# Antibody contacts on a bacterial helix-turn-helix regulator

This site on a putative bacterial helix-turn-helix transcriptional regulator poses a mixed chemical problem. Its helices and loops present lysines and glutamates beside glycines, so an antibody must accommodate both signs of charge while fitting against bare backbone. All structures and outcomes here are computed, and none is measured.

Target sequence: MIKVKLRQAMQAFSGKTGEKVTYNEIAEKTGLSKSTLEAIGSRQDYNTTLATINSLCKFFECDVSDLLEYTKE

Starting antibody Fv: VH: EVQLVQSGAEVKKPGASVKVSCKASGYTFTDYFMHWVRQAPGQGLEWIGYIDPEDGATTYARKFQGRVTMTADTSTSTVYMELSSLRSEDTAVYYCARMLSGGTNAFAYWGQGTLVTVSS VL: DVQVTQSPSSLSASVGDRVTITCRSSQSVLFFQGKDLLSWYLHKPGKAPQLLIYEASTRASGVPDRFSGSGSGTDFTLTISSLQPEDFATYYCQQVDDRRFTFGQGTKVEIK

Here is the predicted structure of the unmutated complex.
């Protein structure tokens, strides 16, 4: 199963910057909808696109491996 | 409209504690950290720390570690900052402040300030 | 701890003068999404600080065009192109490192 570590990326952001980032702010800067971000953050079975993953990696300035995790089984 | 309203001026003796409140309105209280910054007479701005109102997690400036405690009450949208073992050097105006948005690192919203005077 | 030093600590100027204030950090300020996260504030006695510039060069809403910010890495500048009577105040830069915030010591701009 591939999991998007959105909440973990948001926590890493706060640990680096001393700022809290919200879904509203991510949506504003990426063009993604808040509902898409909420679905990614709460649902392991949510179907998302590589374009969405690219937008999130650009926002967090992270590699795909910081955002995606493959778990066997 | 974002507003931060602080409690009134306090006069304290050395060795006492003070607790300053900051009531937030006009935004989702748990979406932003609340910061505290002070200015002593004739001195510059000094960052004290912040609290995450969502879970109560705090980060304090090293100078204040052990003397400052921040708490949040989500039912009243209010943050508190308590400073203990007061000294005359703690005489200052204390501000609560909120960031403009995540990723900017800019204090856009400020309370009106609370004067705390420590005198014998 | 990161050291943030402003120059000069104070200056005297006349209305209409061009004023330049520098901010130097002992290490590179946080860089995020193509921006150096360095902010400038104006502070007058009896009033809360006012945000002027964020992300090194972005003017906050309602801030007049005479205020501009520049610089990168460790060295930053606030420029007031034509000083106005309301600009006599103390100016602070501010950065973050490891979730801890540091203000410069301030630059007092006084009337000559």
């Amino acid at each position: 199963m591939i999991k998007v570590k959105l909440r973990q990326a948001m926590q890493a952001f706060s640990g680096k910057t001393g700022e809290k980032v919200t879904y509203n702010e991510i949506a504003e800067k990426t063009g993604l909808s808040k509902s898409t971000l909420e679905a990614i953050g709460s649902r392991q079975d949510y179907n998302t696109t590589l374009a969405t993953i690219n937008s999130l990696c650009k926002f967090f300035e992270c590699d795909v491996s910081d955002l995606l995790e493959y778990t066997k089984e | 409209e974002v507003q931060l309203v602080q409690s009134g001026a306090e006069v304290k003796k050395p060795g006492a504690s003070v607790k300053v409140s900051c009531k937030a309105s006009g935004y989702t209280f748990t979406d932003y950290f609340m910061h505290w910054v002070r200015q002593a007479p004739g001195q510059g701005l000094e960052w004290i720390g912040y609290i995450d109102p969502e879970d109560g997690a705090t980060t304090y400036a090293r100078k204040f570690q052990g003397r400052v405690t921040m708490t949040a009450d989500t039912s009243t949208s209010t943050v508190y900052m308590e400073l203990s073992s007061l000294r005359s050097e703690d005489t200052a105006v204390y501000y609560c402040a909120r960031m403009l948005s995540g990723g900017t690192n800019a204090f856009a919203y400020w309370g009106q300030g609370t004067l705390v005077t420590v005198s014998s | 701890d990161v050291q943030v030093t402003q120059s000069p600590s104070s200056l005297s100027a006349s209305v209409g003068d061009r004023v330049t204030i520098t901010c130097r950090s002992s290490q590179s300020v946080l860089f995020f999404q193509g921006k150096d996260l360095l902010s400038w504030y104006l502070h007058k006695p009896g009033k809360a600080p006012q945000l002027l510039i964020y992300e090194a060069s972005t003017r906050a809403s309602g801030v007049p065009d005479r205020f501009s910010g520049s610089g990168s890495g460790t060295d930053f500048t606030l420029t007031i192109s034509s000083l106005q009577p309301e600009d006599f105040a103390t100016y602070y830069c501010q950065q973050v490192d490891d979730r801890r915030f540091t203000f410069g010591q301030g630059t007092k701009v006084e009337i000559k």

Numbering is sequential along each chain, with no antibody scheme applied. Initially, the heavy chain mainly covers the target loop around Gly18, Glu19 and Lys20, while the light chain meets the preceding helix and the region of Phe59 and Glu61. Each variant is compared with its parent, the best design so far.

1. Light-chain L30F underperforms in silico and is dropped. Leu30 rests against target Lys16 and Thr17, whereas the variant cannot be placed reliably. A rigid ring may fit this helix surface less well than a branched aliphatic side chain.

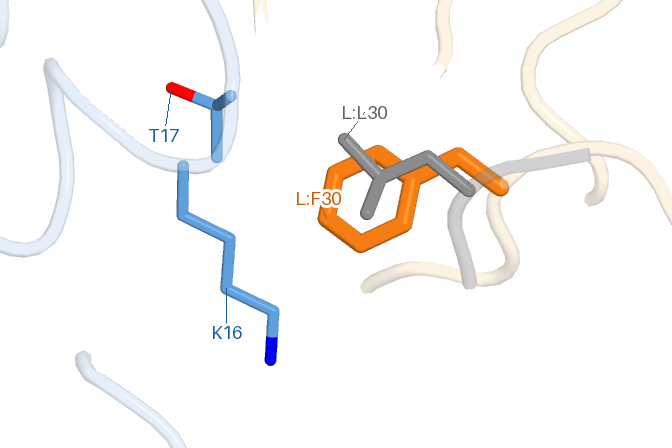
Light-chain L30F beside target Lys16 and Thr17, with the old side chain gray, the new one orange and target residues blue. These views use one predicted model apiece and draw its polar contacts as dashes; the discussion ignores those that don't recur across predictions.

2. With heavy-chain D52N, predicted affinity falls sharply. Asp52 lies against target Lys20 and forms a salt bridge with it. The variant's pose is uncertain, but asparagine keeps the size and removes the charge, suggesting that the charge matters. Asp52 stays.

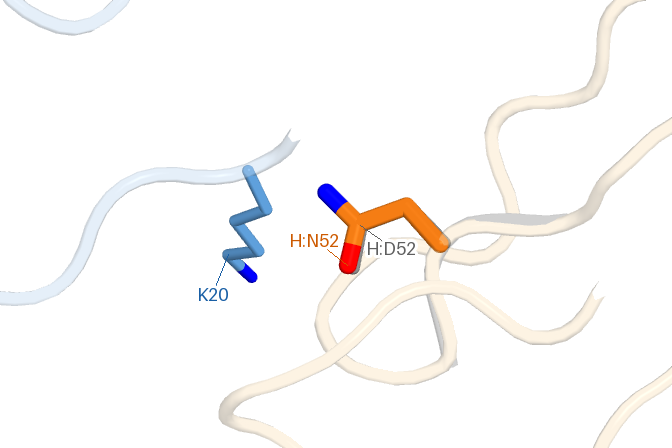
Heavy-chain D52N, overlaid on the parent's pose, near target Lys20.

3. Heavy-chain D52E also underperforms badly in silico and is rejected. No dependable structure shows whether the bridge to target Lys20 survives. Glutamate keeps the charge but adds a methylene, so reach and geometry probably matter too.

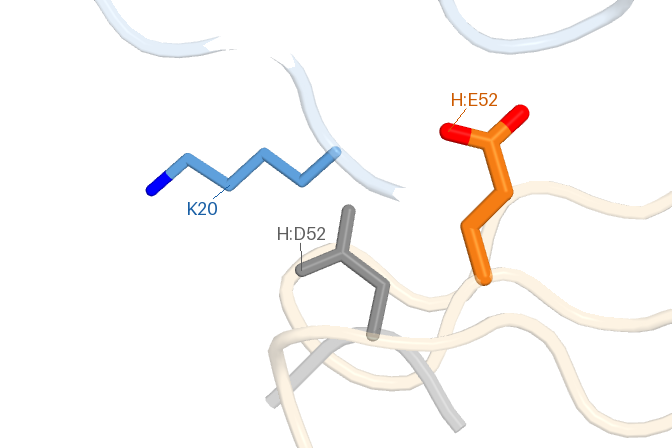
Heavy-chain D52E with target Lys20.

4. Predicted affinity falls for heavy-chain T104S + light-chain R99E, and neither edit is kept. In the parent, the Thr104 backbone hydrogen-bonds to target Glu19, and Arg99 leans on target Gly15. The new contacts are unresolved, and the lost methyl group cannot be separated from the charge reversal.

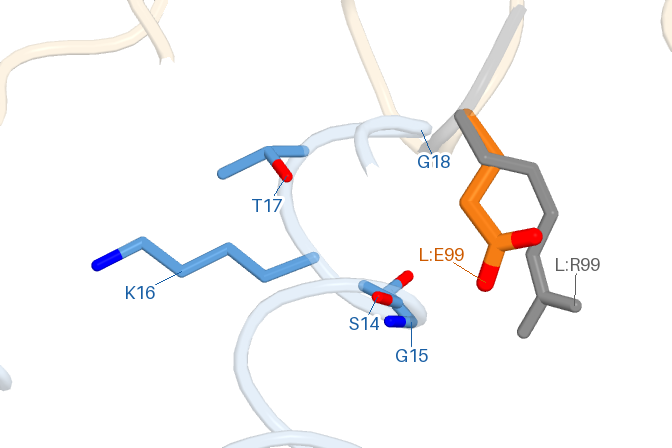
Light-chain R99E, overlaid on the parent's pose, beside target Ser14 through Gly18.

5. Light-chain Q33N underperforms in silico, leaving the parent unchanged. Gln33 touches target Phe59 and Glu61, hydrogen-bonding to the Phe59 backbone and, through its own backbone, to Glu61. The shorter amide may not reach as far, though the modelled complex is too uncertain to confirm this.

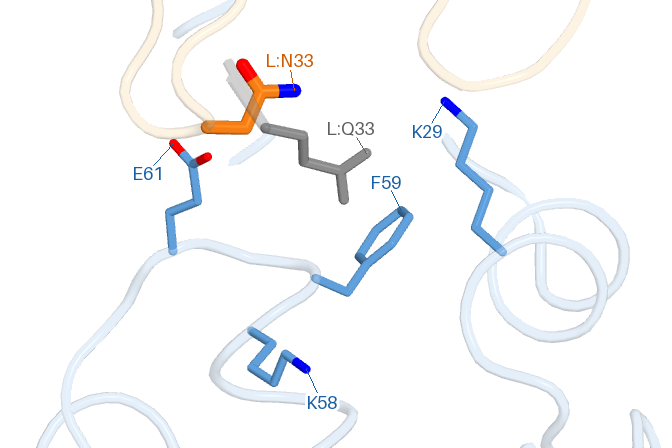
Light-chain Q33N, overlaid on the parent's pose, with target Lys29, Lys58, Phe59 and Glu61.

6. With light-chain R99G, predicted affinity rises, and this variant becomes the parent. Where arginine only rests on target Gly15, glycine makes backbone-to-backbone hydrogen bonds with Gly15 and Lys16. Losing the side chain plausibly lets the loop bend or approach more closely. Elsewhere, heavy-chain His35 gains a hydrogen bond to the target Gly18 backbone, and the heavy-chain Gly102 backbone gains one to target Lys29.

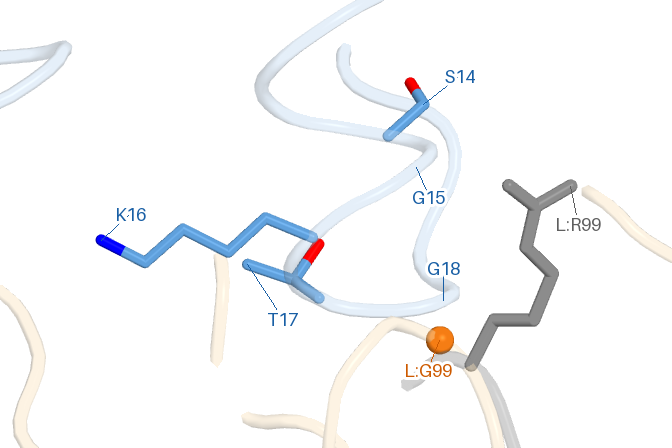
Light-chain R99G beside target Ser14 through Gly18.

7. Heavy-chain D31Y + light-chain V96T underperforms heavily in silico, and both edits are discarded. Asp31 sits against target Thr22, while Val96 only grazes target Lys16 and Thr17. One edit trades an acid for a ring and the other adds polarity; with no trustworthy pose, neither can be singled out.

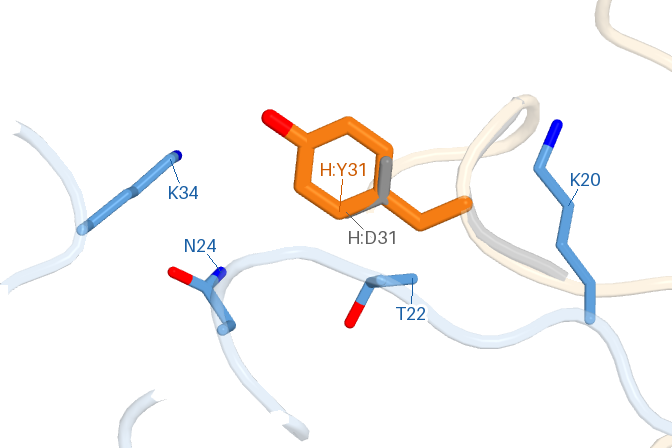
Heavy-chain D31Y, overlaid on the parent's pose, near target Lys20, Thr22, Asn24 and Lys34.

8. Predicted affinity falls steeply with light-chain G99L, so glycine remains. The parent's backbone pairing with target Gly15 and Lys16 gives way to an uncertain arrangement. Leucine adds bulk and restricts backbone angles, either of which could prevent that close approach.

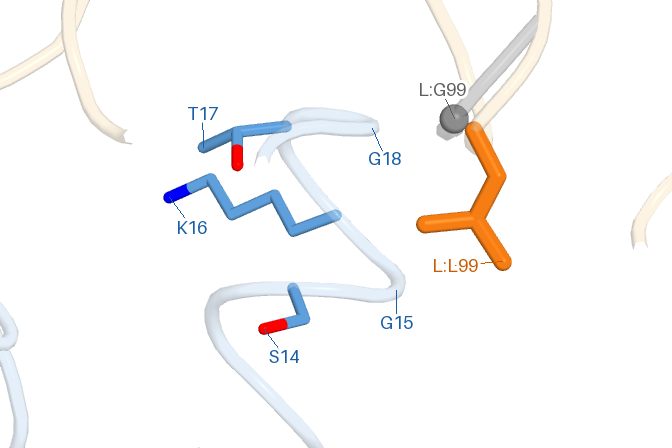
Light-chain G99L, overlaid on the parent's pose, beside target Ser14 through Gly18.

9. Heavy-chain D52Y underperforms by a wide margin in silico and is set aside. Tyrosine cannot supply the salt bridge to target Lys20, and its placement is unclear. Taken with asparagine and glutamate, it suggests that this position needs both negative charge and a short side chain.

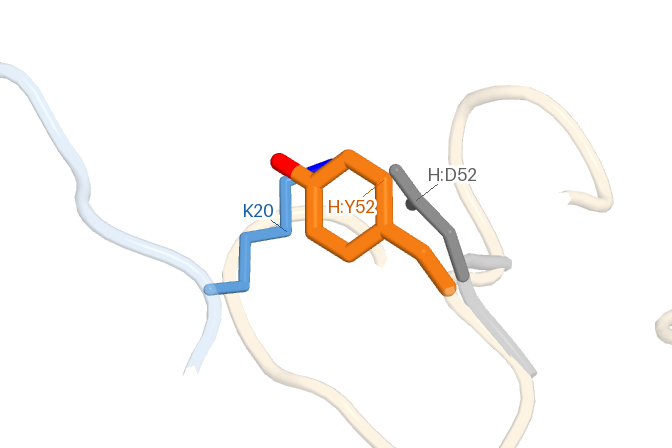
Heavy-chain D52Y, overlaid on the parent's pose, with target Lys20.

10. For light-chain F32Y, predicted affinity rises sharply, and the edit is carried forward. The ring still lies against target Phe13 and Glu61, and tyrosine adds a hydrogen bond to the target Phe59 backbone. Neighbouring light-chain Gln33 gives up its own bond to that backbone and gains bonds to target Glu61 and the Lys58 backbone. The hydroxyl seems to extend the polar network without sacrificing aromatic packing.

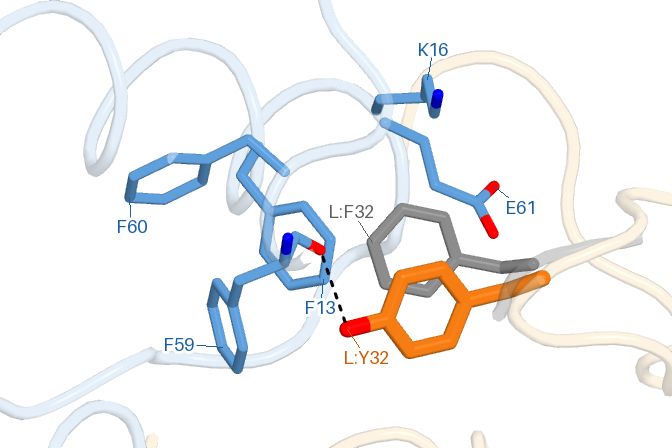
Light-chain F32Y among target Phe13, Lys16, Phe59, Phe60 and Glu61.

11. Light-chain D98Y underperforms in silico and is not retained. Asp98 only brushes target Gly15 and Lys16, whereas Tyr98 forms a backbone-to-backbone hydrogen bond with Lys16. That apparent gain leaves the decline unexplained.

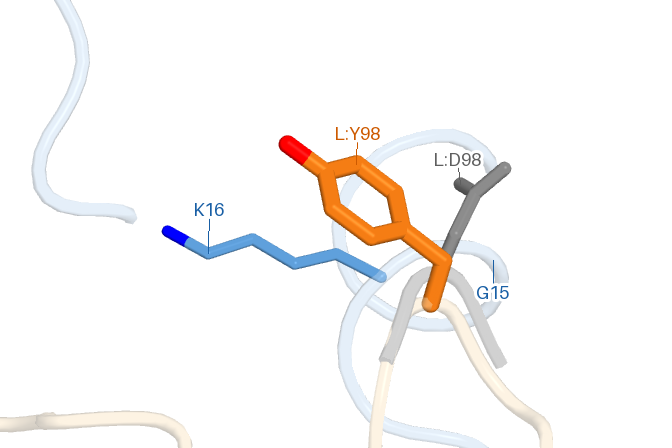
Light-chain D98Y near target Gly15 and Lys16.

12. Predicted affinity falls with light-chain L30S, so leucine stays. Serine loses steady contact with target Lys16 and Thr17, and light-chain Gly99 loses its backbone bond to target Gly15. Since phenylalanine also underperforms, a medium-sized hydrophobic group appears to suit this surface, perhaps steadying the nearby loop as well.

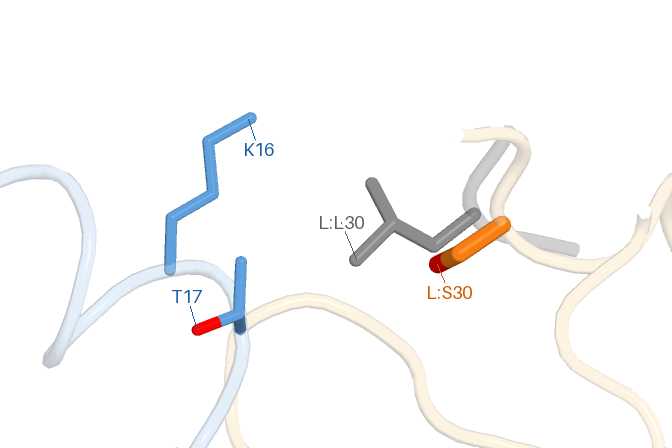
Light-chain L30S with target Lys16 and Thr17.

13. Heavy-chain T30W + M99Q leaves predicted affinity about level, and the parent stands. Position 30 keeps its backbone hydrogen bond to target Lys20. Gln99 lies against target Glu19 as methionine does and adds a bond to the Gly18 backbone, while the heavy-chain Gly102 backbone gains one to target Glu25. The cost of stripping water from polar groups may cancel these gains, or the edits may offset each other.

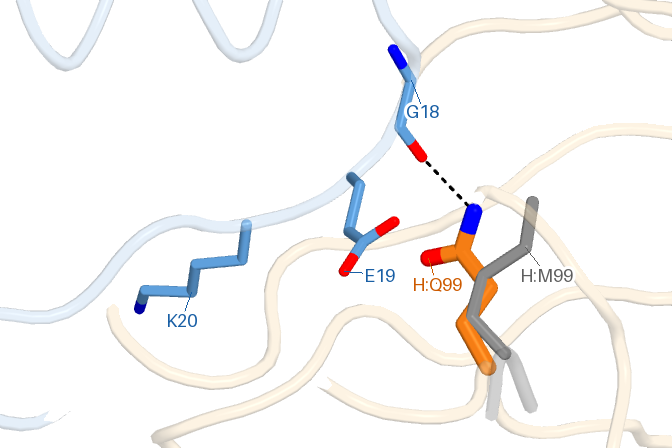
Heavy-chain M99Q beside target Gly18, Glu19 and Lys20.

14. Light-chain F101W underperforms severely in silico and is dropped. Both rings sit against target Gly18, so the contacts do not explain the loss. The larger indole may be hard to accommodate so near the target backbone.

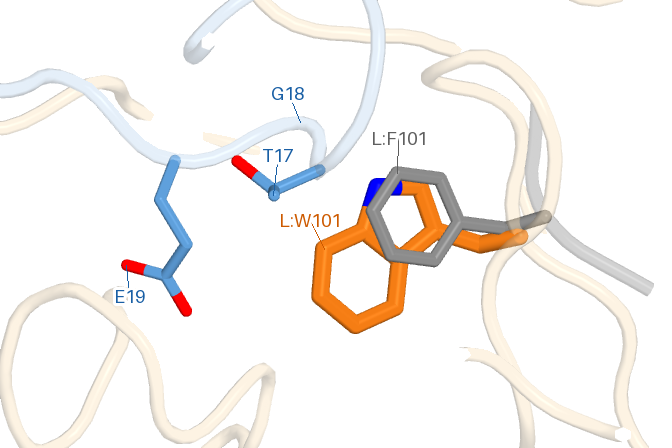
Light-chain F101W with target Thr17, Gly18 and Glu19.

15. With heavy-chain Y32F + F33V, predicted affinity falls far below the parent's, and neither edit survives. Tyr32 scarcely reaches target Lys20, but Phe33 spans target Ser14, Gly18, Glu19 and Lys20. Losing that broad ring is a plausible cause, although the variant's pose is unreliable and neither edit is tested alone.

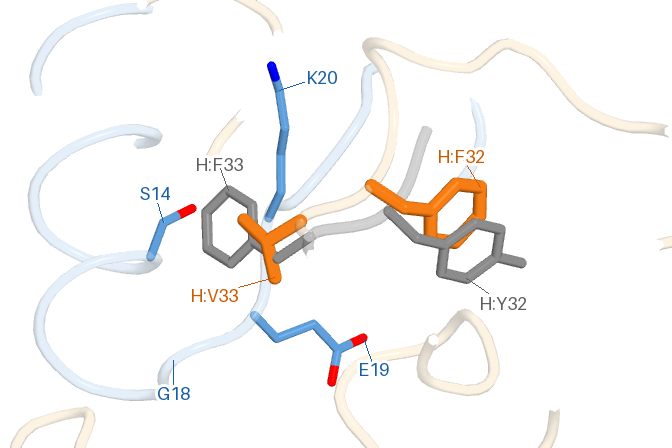
Heavy-chain Y32F + F33V near target Ser14, Gly18, Glu19 and Lys20.

16. Heavy-chain G103I + light-chain F31Q outperforms in silico, and both edits enter the parent. Position 103 trades a backbone hydrogen bond to target Glu19 for packing against target Phe13 and Glu25. Position 31 only skims target Glu61 before and after. The added hydrophobic contact could account for the gain, but the result belongs to the pair.

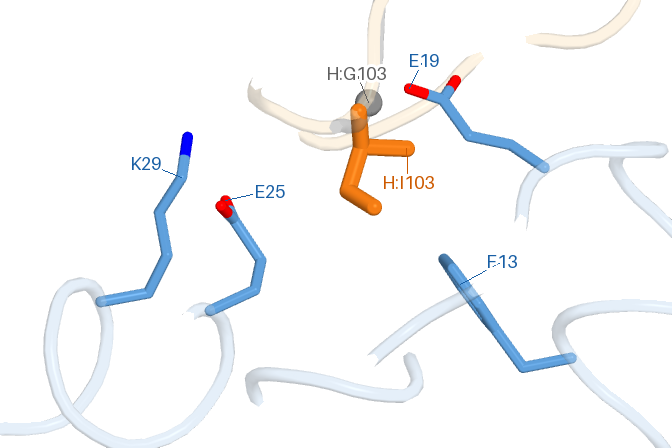
Heavy-chain G103I among target Phe13, Glu19, Glu25 and Lys29.

17. Predicted affinity is essentially unchanged by heavy-chain Y50L, and tyrosine is kept. Either side chain covers target Gly18, suggesting that this contact needs neither the ring nor its hydroxyl.

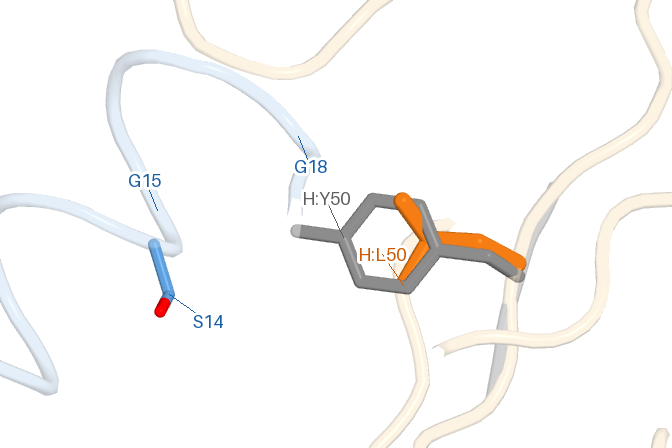
Heavy-chain Y50L beside target Ser14, Gly15 and Gly18.

The best design overall is variant 16, combining light-chain F31Q + F32Y + R99G with heavy-chain G103I. It far outperforms the start in silico, and its interface is modelled with confidence.

Final sequence: VH: EVQLVQSGAEVKKPGASVKVSCKASGYTFTDYFMHWVRQAPGQGLEWIGYIDPEDGATTYARKFQGRVTMTADTSTSTVYMELSSLRSEDTAVYYCARMLSGITNAFAYWGQGTLVTVSS VL: DVQVTQSPSSLSASVGDRVTITCRSSQSVLQYQGKDLLSWYLHKPGKAPQLLIYEASTRASGVPDRFSGSGSGTDFTLTISSLQPEDFATYYCQQVDDGRFTFGQGTKVEIK

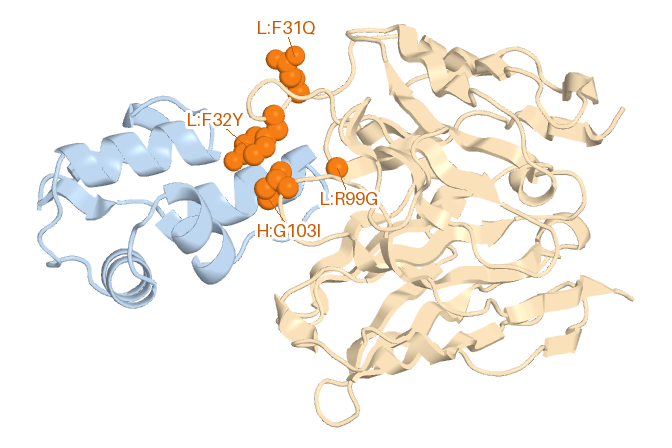
The whole final complex, with the target pale blue, the antibody pale orange and side chains that differ from the start as orange spheres.

On the heavy-chain side, the predictions favor a short acid, Asp52, which joins Glu54 in pairing with target Lys20. In the favored design, Phe33 lies across the target loop, the Thr104 and Asn105 backbones hold target Glu19, and Ile103 meets target Phe13 and Glu25, though its benefit is seen only alongside light-chain Gln31. Heavy-chain position 50 accepts tyrosine or leucine.

On the light-chain side, they favor medium-sized Leu30 against target Lys16 and Thr17, Gly99 for backbone pairing with target Gly15 and Lys16, and Phe101 over target Gly18. The hydroxyl-bearing ring of Tyr32 and the long amide of Gln33 supply hydrogen bonds around target Lys58, Phe59 and Glu61. The predictions argue against neutralizing or lengthening heavy-chain Asp52, resizing light-chain Leu30, shortening light-chain Gln33, and adding bulk at light-chain positions 98, 99 or 101.